The target was an ASCH domain-containing protein from Vibrio.

Target sequence: MAQFDYKKITKKTKKLIRAAGAQFTVERNGRKRRGYMVMDGVEKGWRDDHLTETETATCICDIEVLQGDVLSFTKLRVEYRVVDSSPEQPNGEPIYWNVSISR

Starting nanobody, numbered sequentially along the chain: QLQLVESGGGLVQPGGSLRLSCEASGFPIKIQVMYWYRQAPGKQRELVAFIPAFDLAYYADSVKGRFTISRDNAKNTVYLQMNSLRPEDTAIYYCAKNDDAAPRPSLYWGKGTPVTVSS

A model of the two together, with the target as the first chain:
């Protein structure tokens, strides 16, 4: 039997992400969803041509996003593309997602 | 390469304390759920404690109030402070994280560090 109340853990963790995170929208298959994302680190770099600056970040997110999704941060006036997304799931149900984004 | 290396185990008397460390390499621990499991002789591995993002620690009932999980993101290290140790805490202690590549929920395990609580 489960020793931990994963439903309660998930609710608490997602509440913290929403409180601390930046709001974004994502649209897929004509459906628009709202989520929150906390950026943990931002790395700047250059494309292979050494002329185009890139920005990448490692984040946590309260909703599922998929590789290739475009996240619109209206208040920040920026868009990022999802490079990778992996769930954190202590008991098979995700409590949040680890996400790498780039622009 | 991803690695989890536990240390700090040993022999201690009942009522004593130990601090276990788990140094991670190949990934940052800050946004990961990090786990401590233990396996007593002849028993299945059991979850002892885990710490998601925001350092909200969760504990098994058997260790609540005696053990504290924490992390130092600058050192990429997770700790388990074990106080008021009892003989039933004798086990090999393992650090773990979710194996994100697996199609089913599974864990990536460290090598383990043995803890013996005995007179």
């Amino acid at each position: 039997m489960a020793q931990f109340d994963y439903k309660k853990i998930t609710k608490k963790t997602k509440k913290l992400i929403r409180a601390a995170g930046a709001q974004f929208t994502v649209e897929r298959n004509g459906r628009k969803r709202r989520g929150y994302m906390v950026m943990d680190g931002v790395e700047k770099g250059w494309r292979d041509d050494h002329l185009t600056e890139t920005e990448t970040a490692t984040c946590i997110c309260d909703i599922e996003v998929l590789q290739g999704d475009v996240l619109s941060f209206t208040k920040l006036r920026v868009e990022y593309r999802v490079v990778d997304s992996s769930p954190e799931q202590p008991n098979g149900e995700p409590i949040y997602w680890n996400v790498s984004i780039s622009r | 390469q991803l690695q989890l290396v536990e240390s700090g185990g040993g022999l201690v008397q009942p009522g004593g304390s130990l601090r276990l460390s788990c140094e991670a390499s190949g990934f940052p621990i800050k946004i990961q759920v990090m786990y401590w499991y233990r396996q007593a002789p002849g028993k299945q591995r059991e979850l002892v404690a885990f710490i998601p993002a925001f350092d909200l620690a969760y504990y098994a009932d058997s260790v609540k109030g005696r053990f504290t999980i924490s992390r130092d993101n600058a050192k990429n290290t997770v700790y388990l402070q074990m106080n008021s140790l009892r003989p039933e805490d004798t086990a090999i202690y393992y650090c773990a994280k979710n194996d994100d590549a697996a199609p089913r929920p599974s864990l990536y395990w460290g090598k383990g560090t043995p803890v013996t609580v005995s007179s």

All structures and binding outcomes described here were predicted by a computer model, and none was measured.

The first design carried N98D in the binder's CDR3, where Asn98 had formed a hydrogen bond to the backbone of target Gln89. The change was predicted to impair binding, and the starting sequence remained the current lead. The model could not place the variant reliably. A new negative charge near target Glu88 may have been unfavorable in this background.

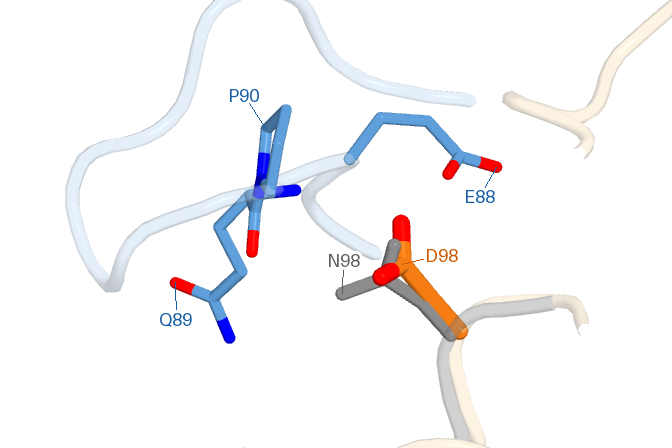
N98D is laid onto the earlier design's pose, with the old side chain in gray, the new one in orange, and target Glu88, Gln89 and Pro90 in blue. Here and below, any dashes link polar atoms that lie close in one sampled model; the discussion ignores those that don't recur across predictions.

F50L altered a CDR2 residue whose ring lay against target Phe4, Tyr6, Ile9 and Pro90. This design was expected to be a weaker binder than the current lead. Leu50 made no consistent contact with the target, and binder Pro52 lost its contact with target Ile95. Leucine, although hydrophobic, probably lacked the reach and flat surface needed to span this patch.

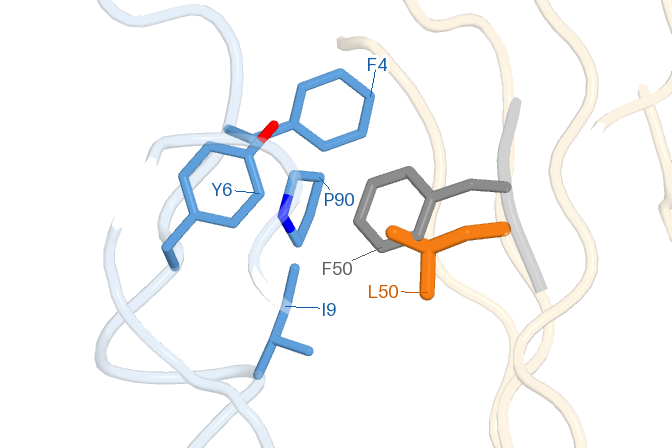
F50L is shown with target Phe4, Tyr6, Ile9 and Pro90.

N98Y put an aromatic ring in place of the binder asparagine that bonded to the backbone of target Gln89. By the model, the variant was much less likely to bind. No dependable bound arrangement emerged, which may mean that tyrosine was too bulky to sit beside this stretch of target backbone.

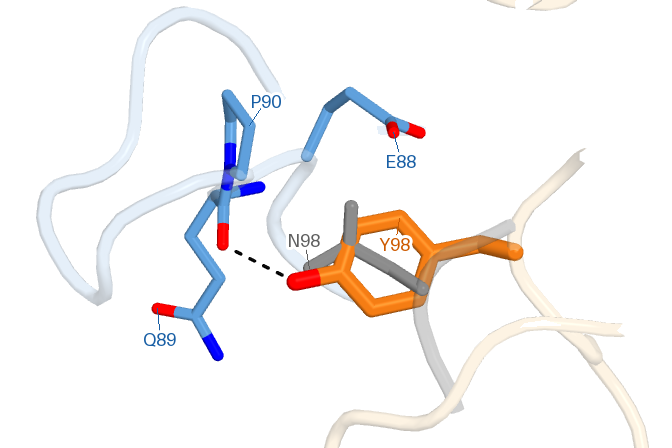
N98Y is shown beside target Glu88, Gln89 and Pro90.

In CDR1, Q32R replaced a glutamine that only grazed target Glu88, Tyr96 and Asn98. The change was predicted to improve binding greatly, and this design became the current lead. Arg32 rested against the target's Asn98, which binder Ile31 no longer touched, and the binder's own Asn98 gained a hydrogen bond to the backbone of target Pro87. A long, positively charged side chain plausibly suited the neighborhood of the acidic target Glu88.

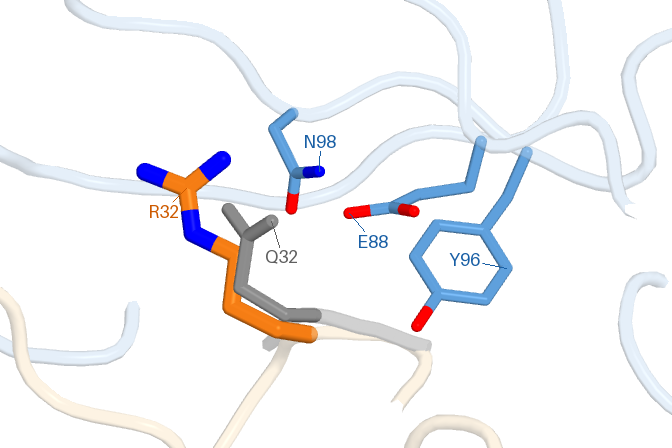
Q32R is shown with target Glu88, Tyr96 and Asn98.

With Arg32 in place, Y58M exchanged the CDR2 tyrosine that contacted target Phe4 and Ile9 for a flexible, nonpolar residue. Predicted binding was essentially unchanged, and the change was not kept. Met58 retained both contacts and reached target Asp5, while binder Pro52 and Leu56 also met target Ile9. Binder Val33 gained a backbone hydrogen bond to target Glu88, but the contact with target Ile95 and the bond to target Pro87 were lost. These gains and losses may have offset one another.

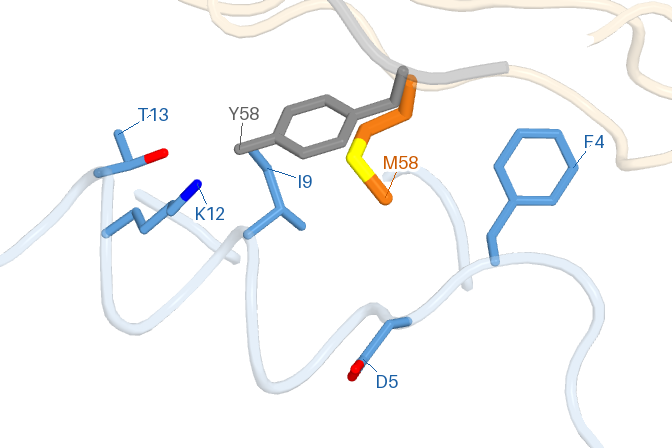
Y58M is shown among target Phe4, Asp5, Ile9, Lys12 and Thr13.

V33K introduced a positive charge in CDR1, where valine had packed against target Glu88 and Tyr96. The design was predicted to bind far more weakly than the current lead, and its position on the target was uncertain. Despite the nearby glutamate, a long, charged lysine probably could not be accommodated where a compact, nonpolar side chain had fitted.

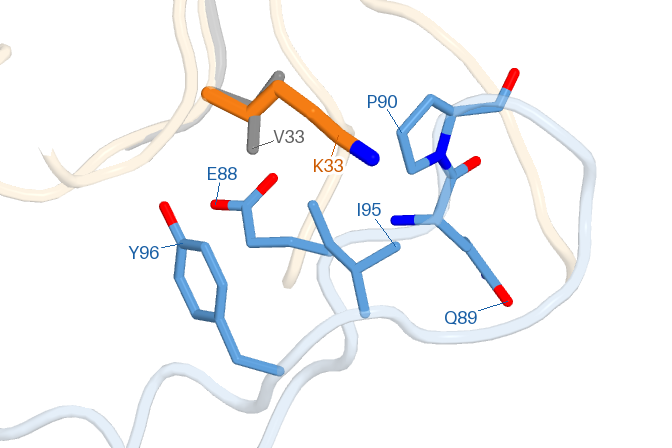
V33K is laid onto the earlier design's pose, with target Glu88, Gln89, Pro90, Ile95 and Tyr96.

Y35W enlarged the CDR1 aromatic residue that lay against target Pro90. The result was expected to be a much weaker binder. The model gave no trustworthy complex from which to read new contacts. Aromatic rings often pack well on proline, but the larger indole may have had an unsuitable shape for this site.

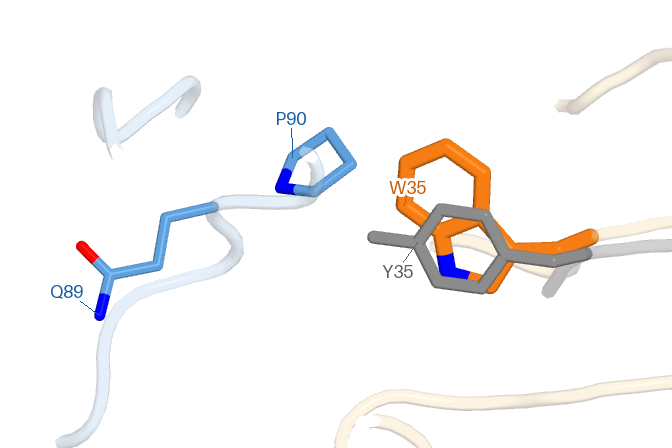
Y35W is shown next to target Gln89 and Pro90.

N98D was then made in the Arg32 background, in which binder Asn98 bonded to the backbone of target Pro87. Here the design was predicted to bind more tightly, and it became the current lead. Asp98 packed against target Gln89 and hydrogen-bonded to its backbone, although it lay near the like charge of target Glu88. Binder Val33 gained a backbone bond to that glutamate, Ile31 replaced Arg32 against target Asn98, and binder Pro52 lost contact with target Ile95. Only Q32R distinguished this design from the earlier N98D variant, so the arginine's positive charge may have made the aspartate tolerable.

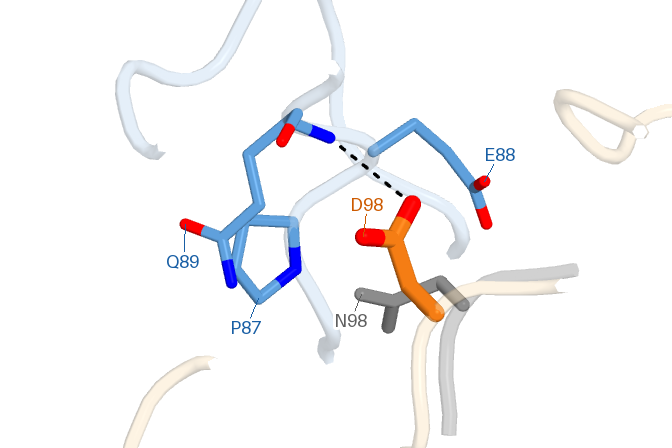
N98D is shown with target Pro87, Glu88 and Gln89.

D98Q substituted a longer, neutral amide for the binder aspartate that contacted target Gln89 and lay near Glu88. This was predicted to impair binding severely. Gln98 bonded to the backbone of target Pro87 and Gln89 and packed against Glu88. In CDR1, Ile31 traded target Asn98 for Cys59, Arg32 bonded to that asparagine, and Val33 lost its backbone bond to target Glu88. The added length may have disturbed the neighboring loop enough to outweigh any relief of charge repulsion.

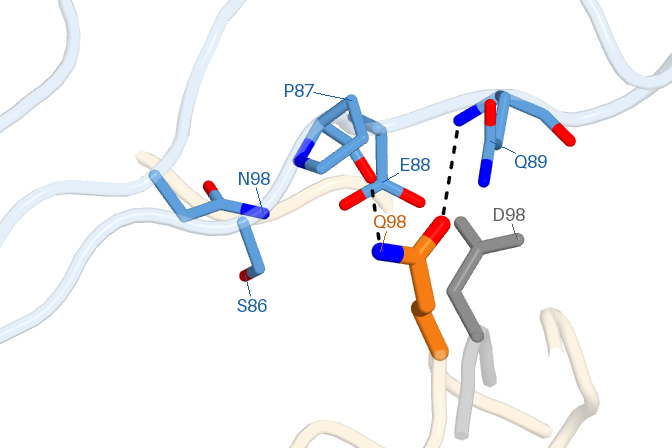
D98Q is shown with target Ser86, Pro87, Glu88, Gln89 and Asn98.

F50Y added a hydroxyl to the CDR2 ring that contacted target Phe4, Tyr6, Ile9 and Pro90. By the model, this design was far less likely to bind than the current lead, and no reliable placement was obtained. The hydroxyl may have crowded the largely nonpolar patch or been buried without a partner. Together with F50L, this suggested a preference for an unsubstituted phenyl ring.

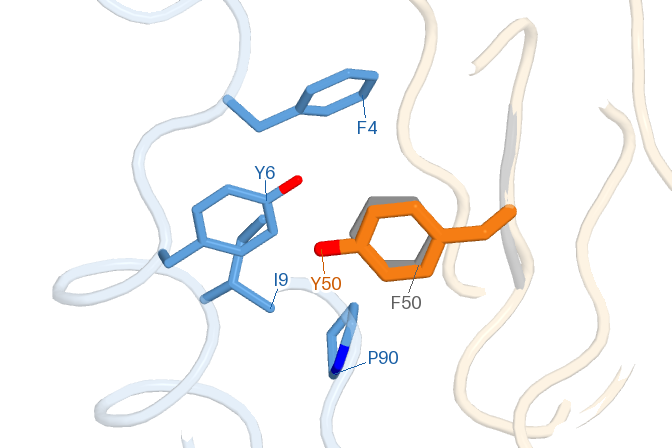
F50Y is laid onto the earlier design's pose, with target Phe4, Tyr6, Ile9 and Pro90.

I31L moved the branch point of a CDR1 residue that touched target Asp40, Thr58, Ile60 and Asn98 and made a backbone hydrogen bond to Tyr96. The variant was expected to be a stronger binder and became the current lead. Leu31 kept the backbone bond and the contacts with target Asp40 and Ile60, while binder Arg32 took over the contact with target Asn98. Leucine's shape may have let the loop settle more comfortably, although the contacts alone did not explain the gain.

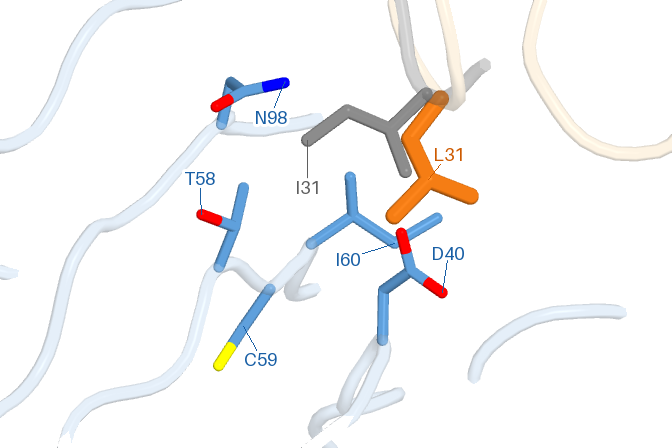
I31L is shown among target Asp40, Thr58, Cys59, Ile60 and Asn98.

Y59N shortened a CDR2 residue that only brushed target Phe4. The change had no appreciable effect on predicted binding, so the current lead was retained. Asn59 made the same marginal contact, consistent with a peripheral position whose side chain contributed little.

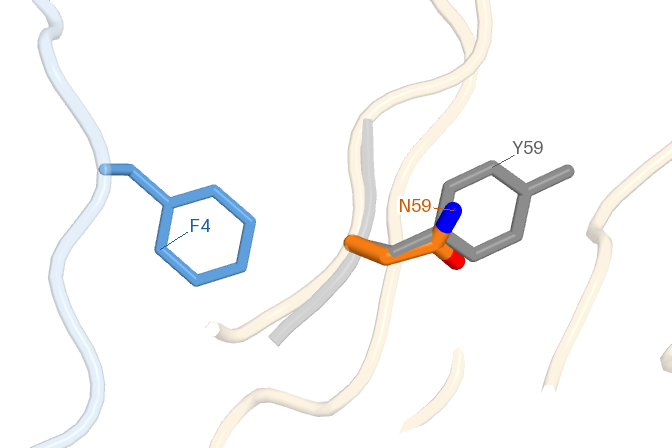
Y59N is shown beside target Phe4.

R32S placed a small, neutral residue in CDR1, where Arg32 of the current lead packed against target Glu88 and Asn98 and formed a salt bridge with the glutamate. The design was predicted to bind much more weakly. The model did not settle on a bound arrangement, and serine presumably supplied neither the reach nor the charge needed for those contacts.

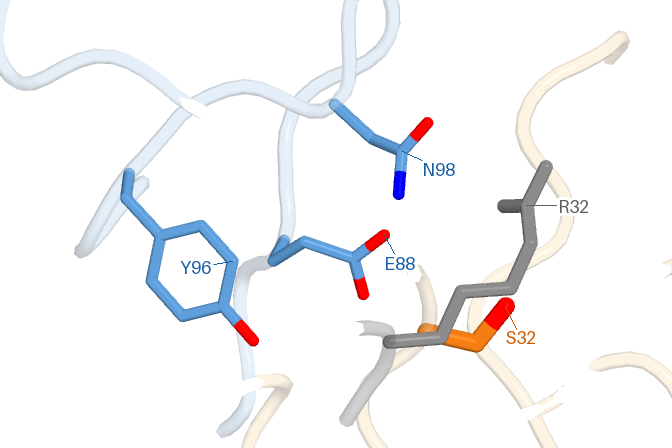
R32S is laid onto the earlier design's pose, with target Glu88, Tyr96 and Asn98.

R32Q restored the starting glutamine in place of the same arginine, which had contacted target Glu88 and Asn98. A large impairment of binding was predicted, and the complex was again poorly defined. Because glutamine offered more length than serine but no charge, the positive charge appeared to be important, perhaps especially with binder Asp98 close to target Glu88.

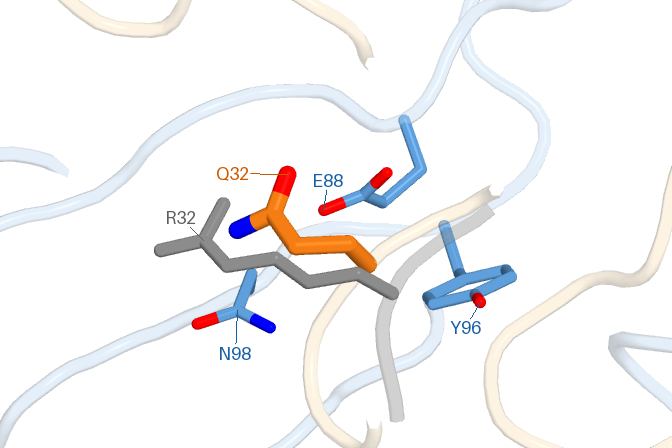
R32Q is laid onto the earlier design's pose, beside target Glu88, Tyr96 and Asn98.

Y35W was repeated with Leu31 and Asp98 now present in the binder and Tyr35 still resting on target Pro90. By the model, the design was much less likely to bind than the current lead. Trp35 kept the proline contact, but binder Phe50 lost its own. Binder Arg32 stopped packing against target Glu88, and the backbone bond of binder Val33 moved from target Glu88 to Tyr96. The larger ring seemed to hold its place at the expense of its neighbors.

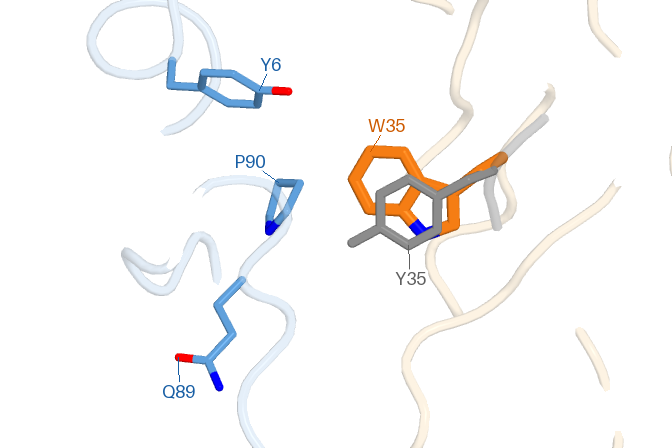
Y35W is shown with target Tyr6, Gln89 and Pro90.

Y35F removed only the hydroxyl from the binder ring that contacted target Pro90. This variant was expected to be a far weaker binder. Phe35 still lay against the proline and no other contact changed, so the contacts left the result unexplained. With the tryptophan variants, it suggested that an aromatic ring alone was insufficient here.

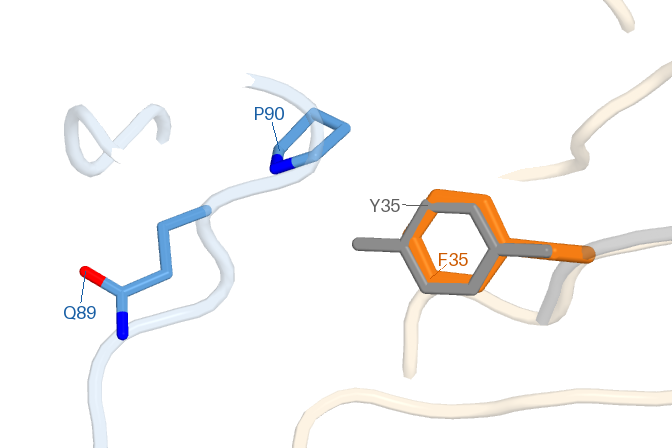
Y35F is shown next to target Gln89 and Pro90.

D98Y replaced the CDR3 aspartate that bonded to the backbone of target Gln89 and sat near Glu88. The design was predicted to bind far more weakly than the current lead. Tyr98 packed against target Pro87 and Gln89 and hydrogen-bonded to the latter. Binder Asp100 exchanged packing for a hydrogen bond at target Ser86, and binder Arg32 no longer packed against target Glu88. As with glutamine, a larger side chain appeared to make local contacts while unsettling CDR1.

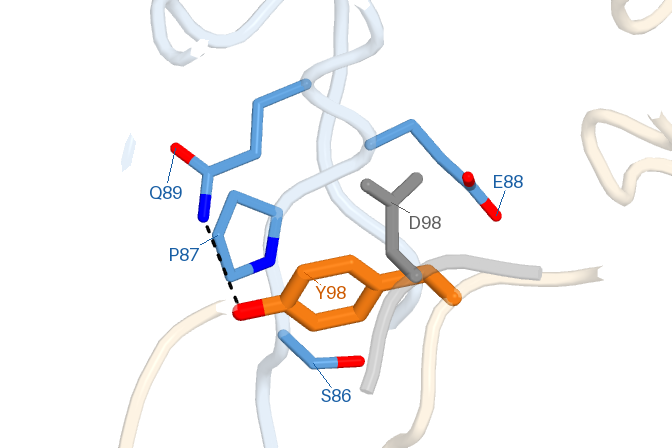
D98Y is shown with target Ser86, Pro87, Glu88 and Gln89.

D100H changed a CDR3 aspartate that lay against target Ser86. By the model, the variant was about as likely to bind as the current lead, and it was not carried forward. His100 kept the serine contact, packed against target Pro87 and bonded to its backbone. These additions brought no evident benefit, perhaps because they only replaced interactions with water.

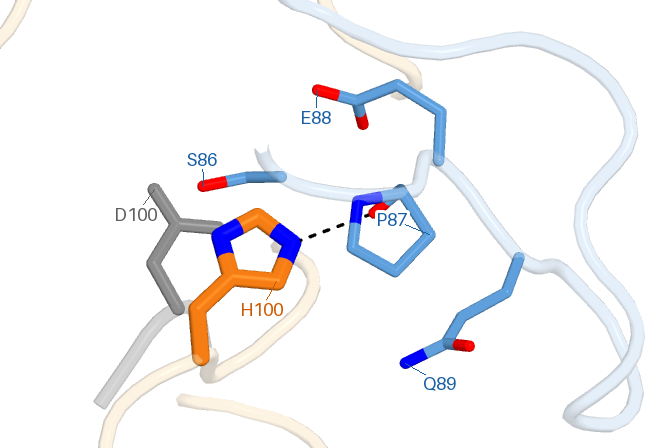
D100H is shown beside target Ser86, Pro87, Glu88 and Gln89.

The best design overall was I31L+Q32R+N98D. It was predicted to bind much more tightly than the starting nanobody, and its interface was modelled with confidence.

Final sequence: QLQLVESGGGLVQPGGSLRLSCEASGFPIKLRVMYWYRQAPGKQRELVAFIPAFDLAYYADSVKGRFTISRDNAKNTVYLQMNSLRPEDTAIYYCAKDDDAAPRPSLYWGKGTPVTVSS

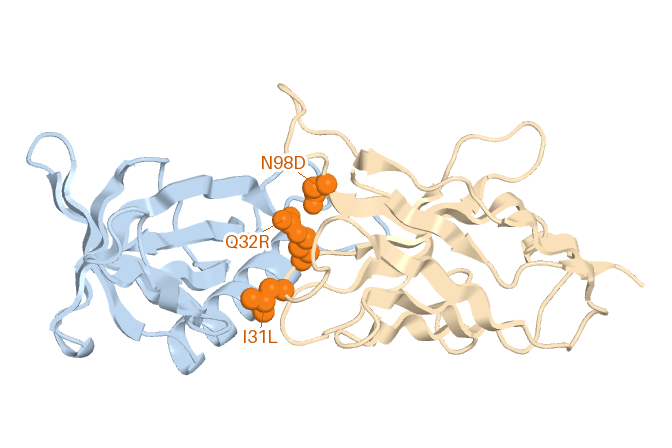
The whole final complex is shown with the target in pale blue, the binder in pale orange, and the side chains of I31L+Q32R+N98D as orange spheres.

Taken together, the predictions favored a binder closely fitted to the target segment from Glu88 to Pro90. They preferred a positively charged arginine at binder position 32, facing target Glu88, and a short polar residue at 98, against the target backbone. Aspartate surpassed asparagine there only when Arg32 was present. Elsewhere in CDR1, they favored leucine at 31 beside target Ile60, a compact valine at 33 and tyrosine at 35 on target Pro90. In CDR2, phenylalanine at 50 best covered the patch formed by target Phe4, Tyr6, Ile9 and Pro90.

The modelled interface also included a salt bridge from binder Lys30 to target Asp40, a backbone bond from binder Ala53 to target Tyr96, and packing of binder Phe54 and Leu56 around target Leu16, although these positions were not varied. Binder positions 58, 59 and 100 each tolerated the one substitution tried. The predictions argued against serine or glutamine at 32, lysine at 33, tryptophan or phenylalanine at 35, leucine or tyrosine at 50, and longer or bulkier residues at 98, even when such residues made additional contacts.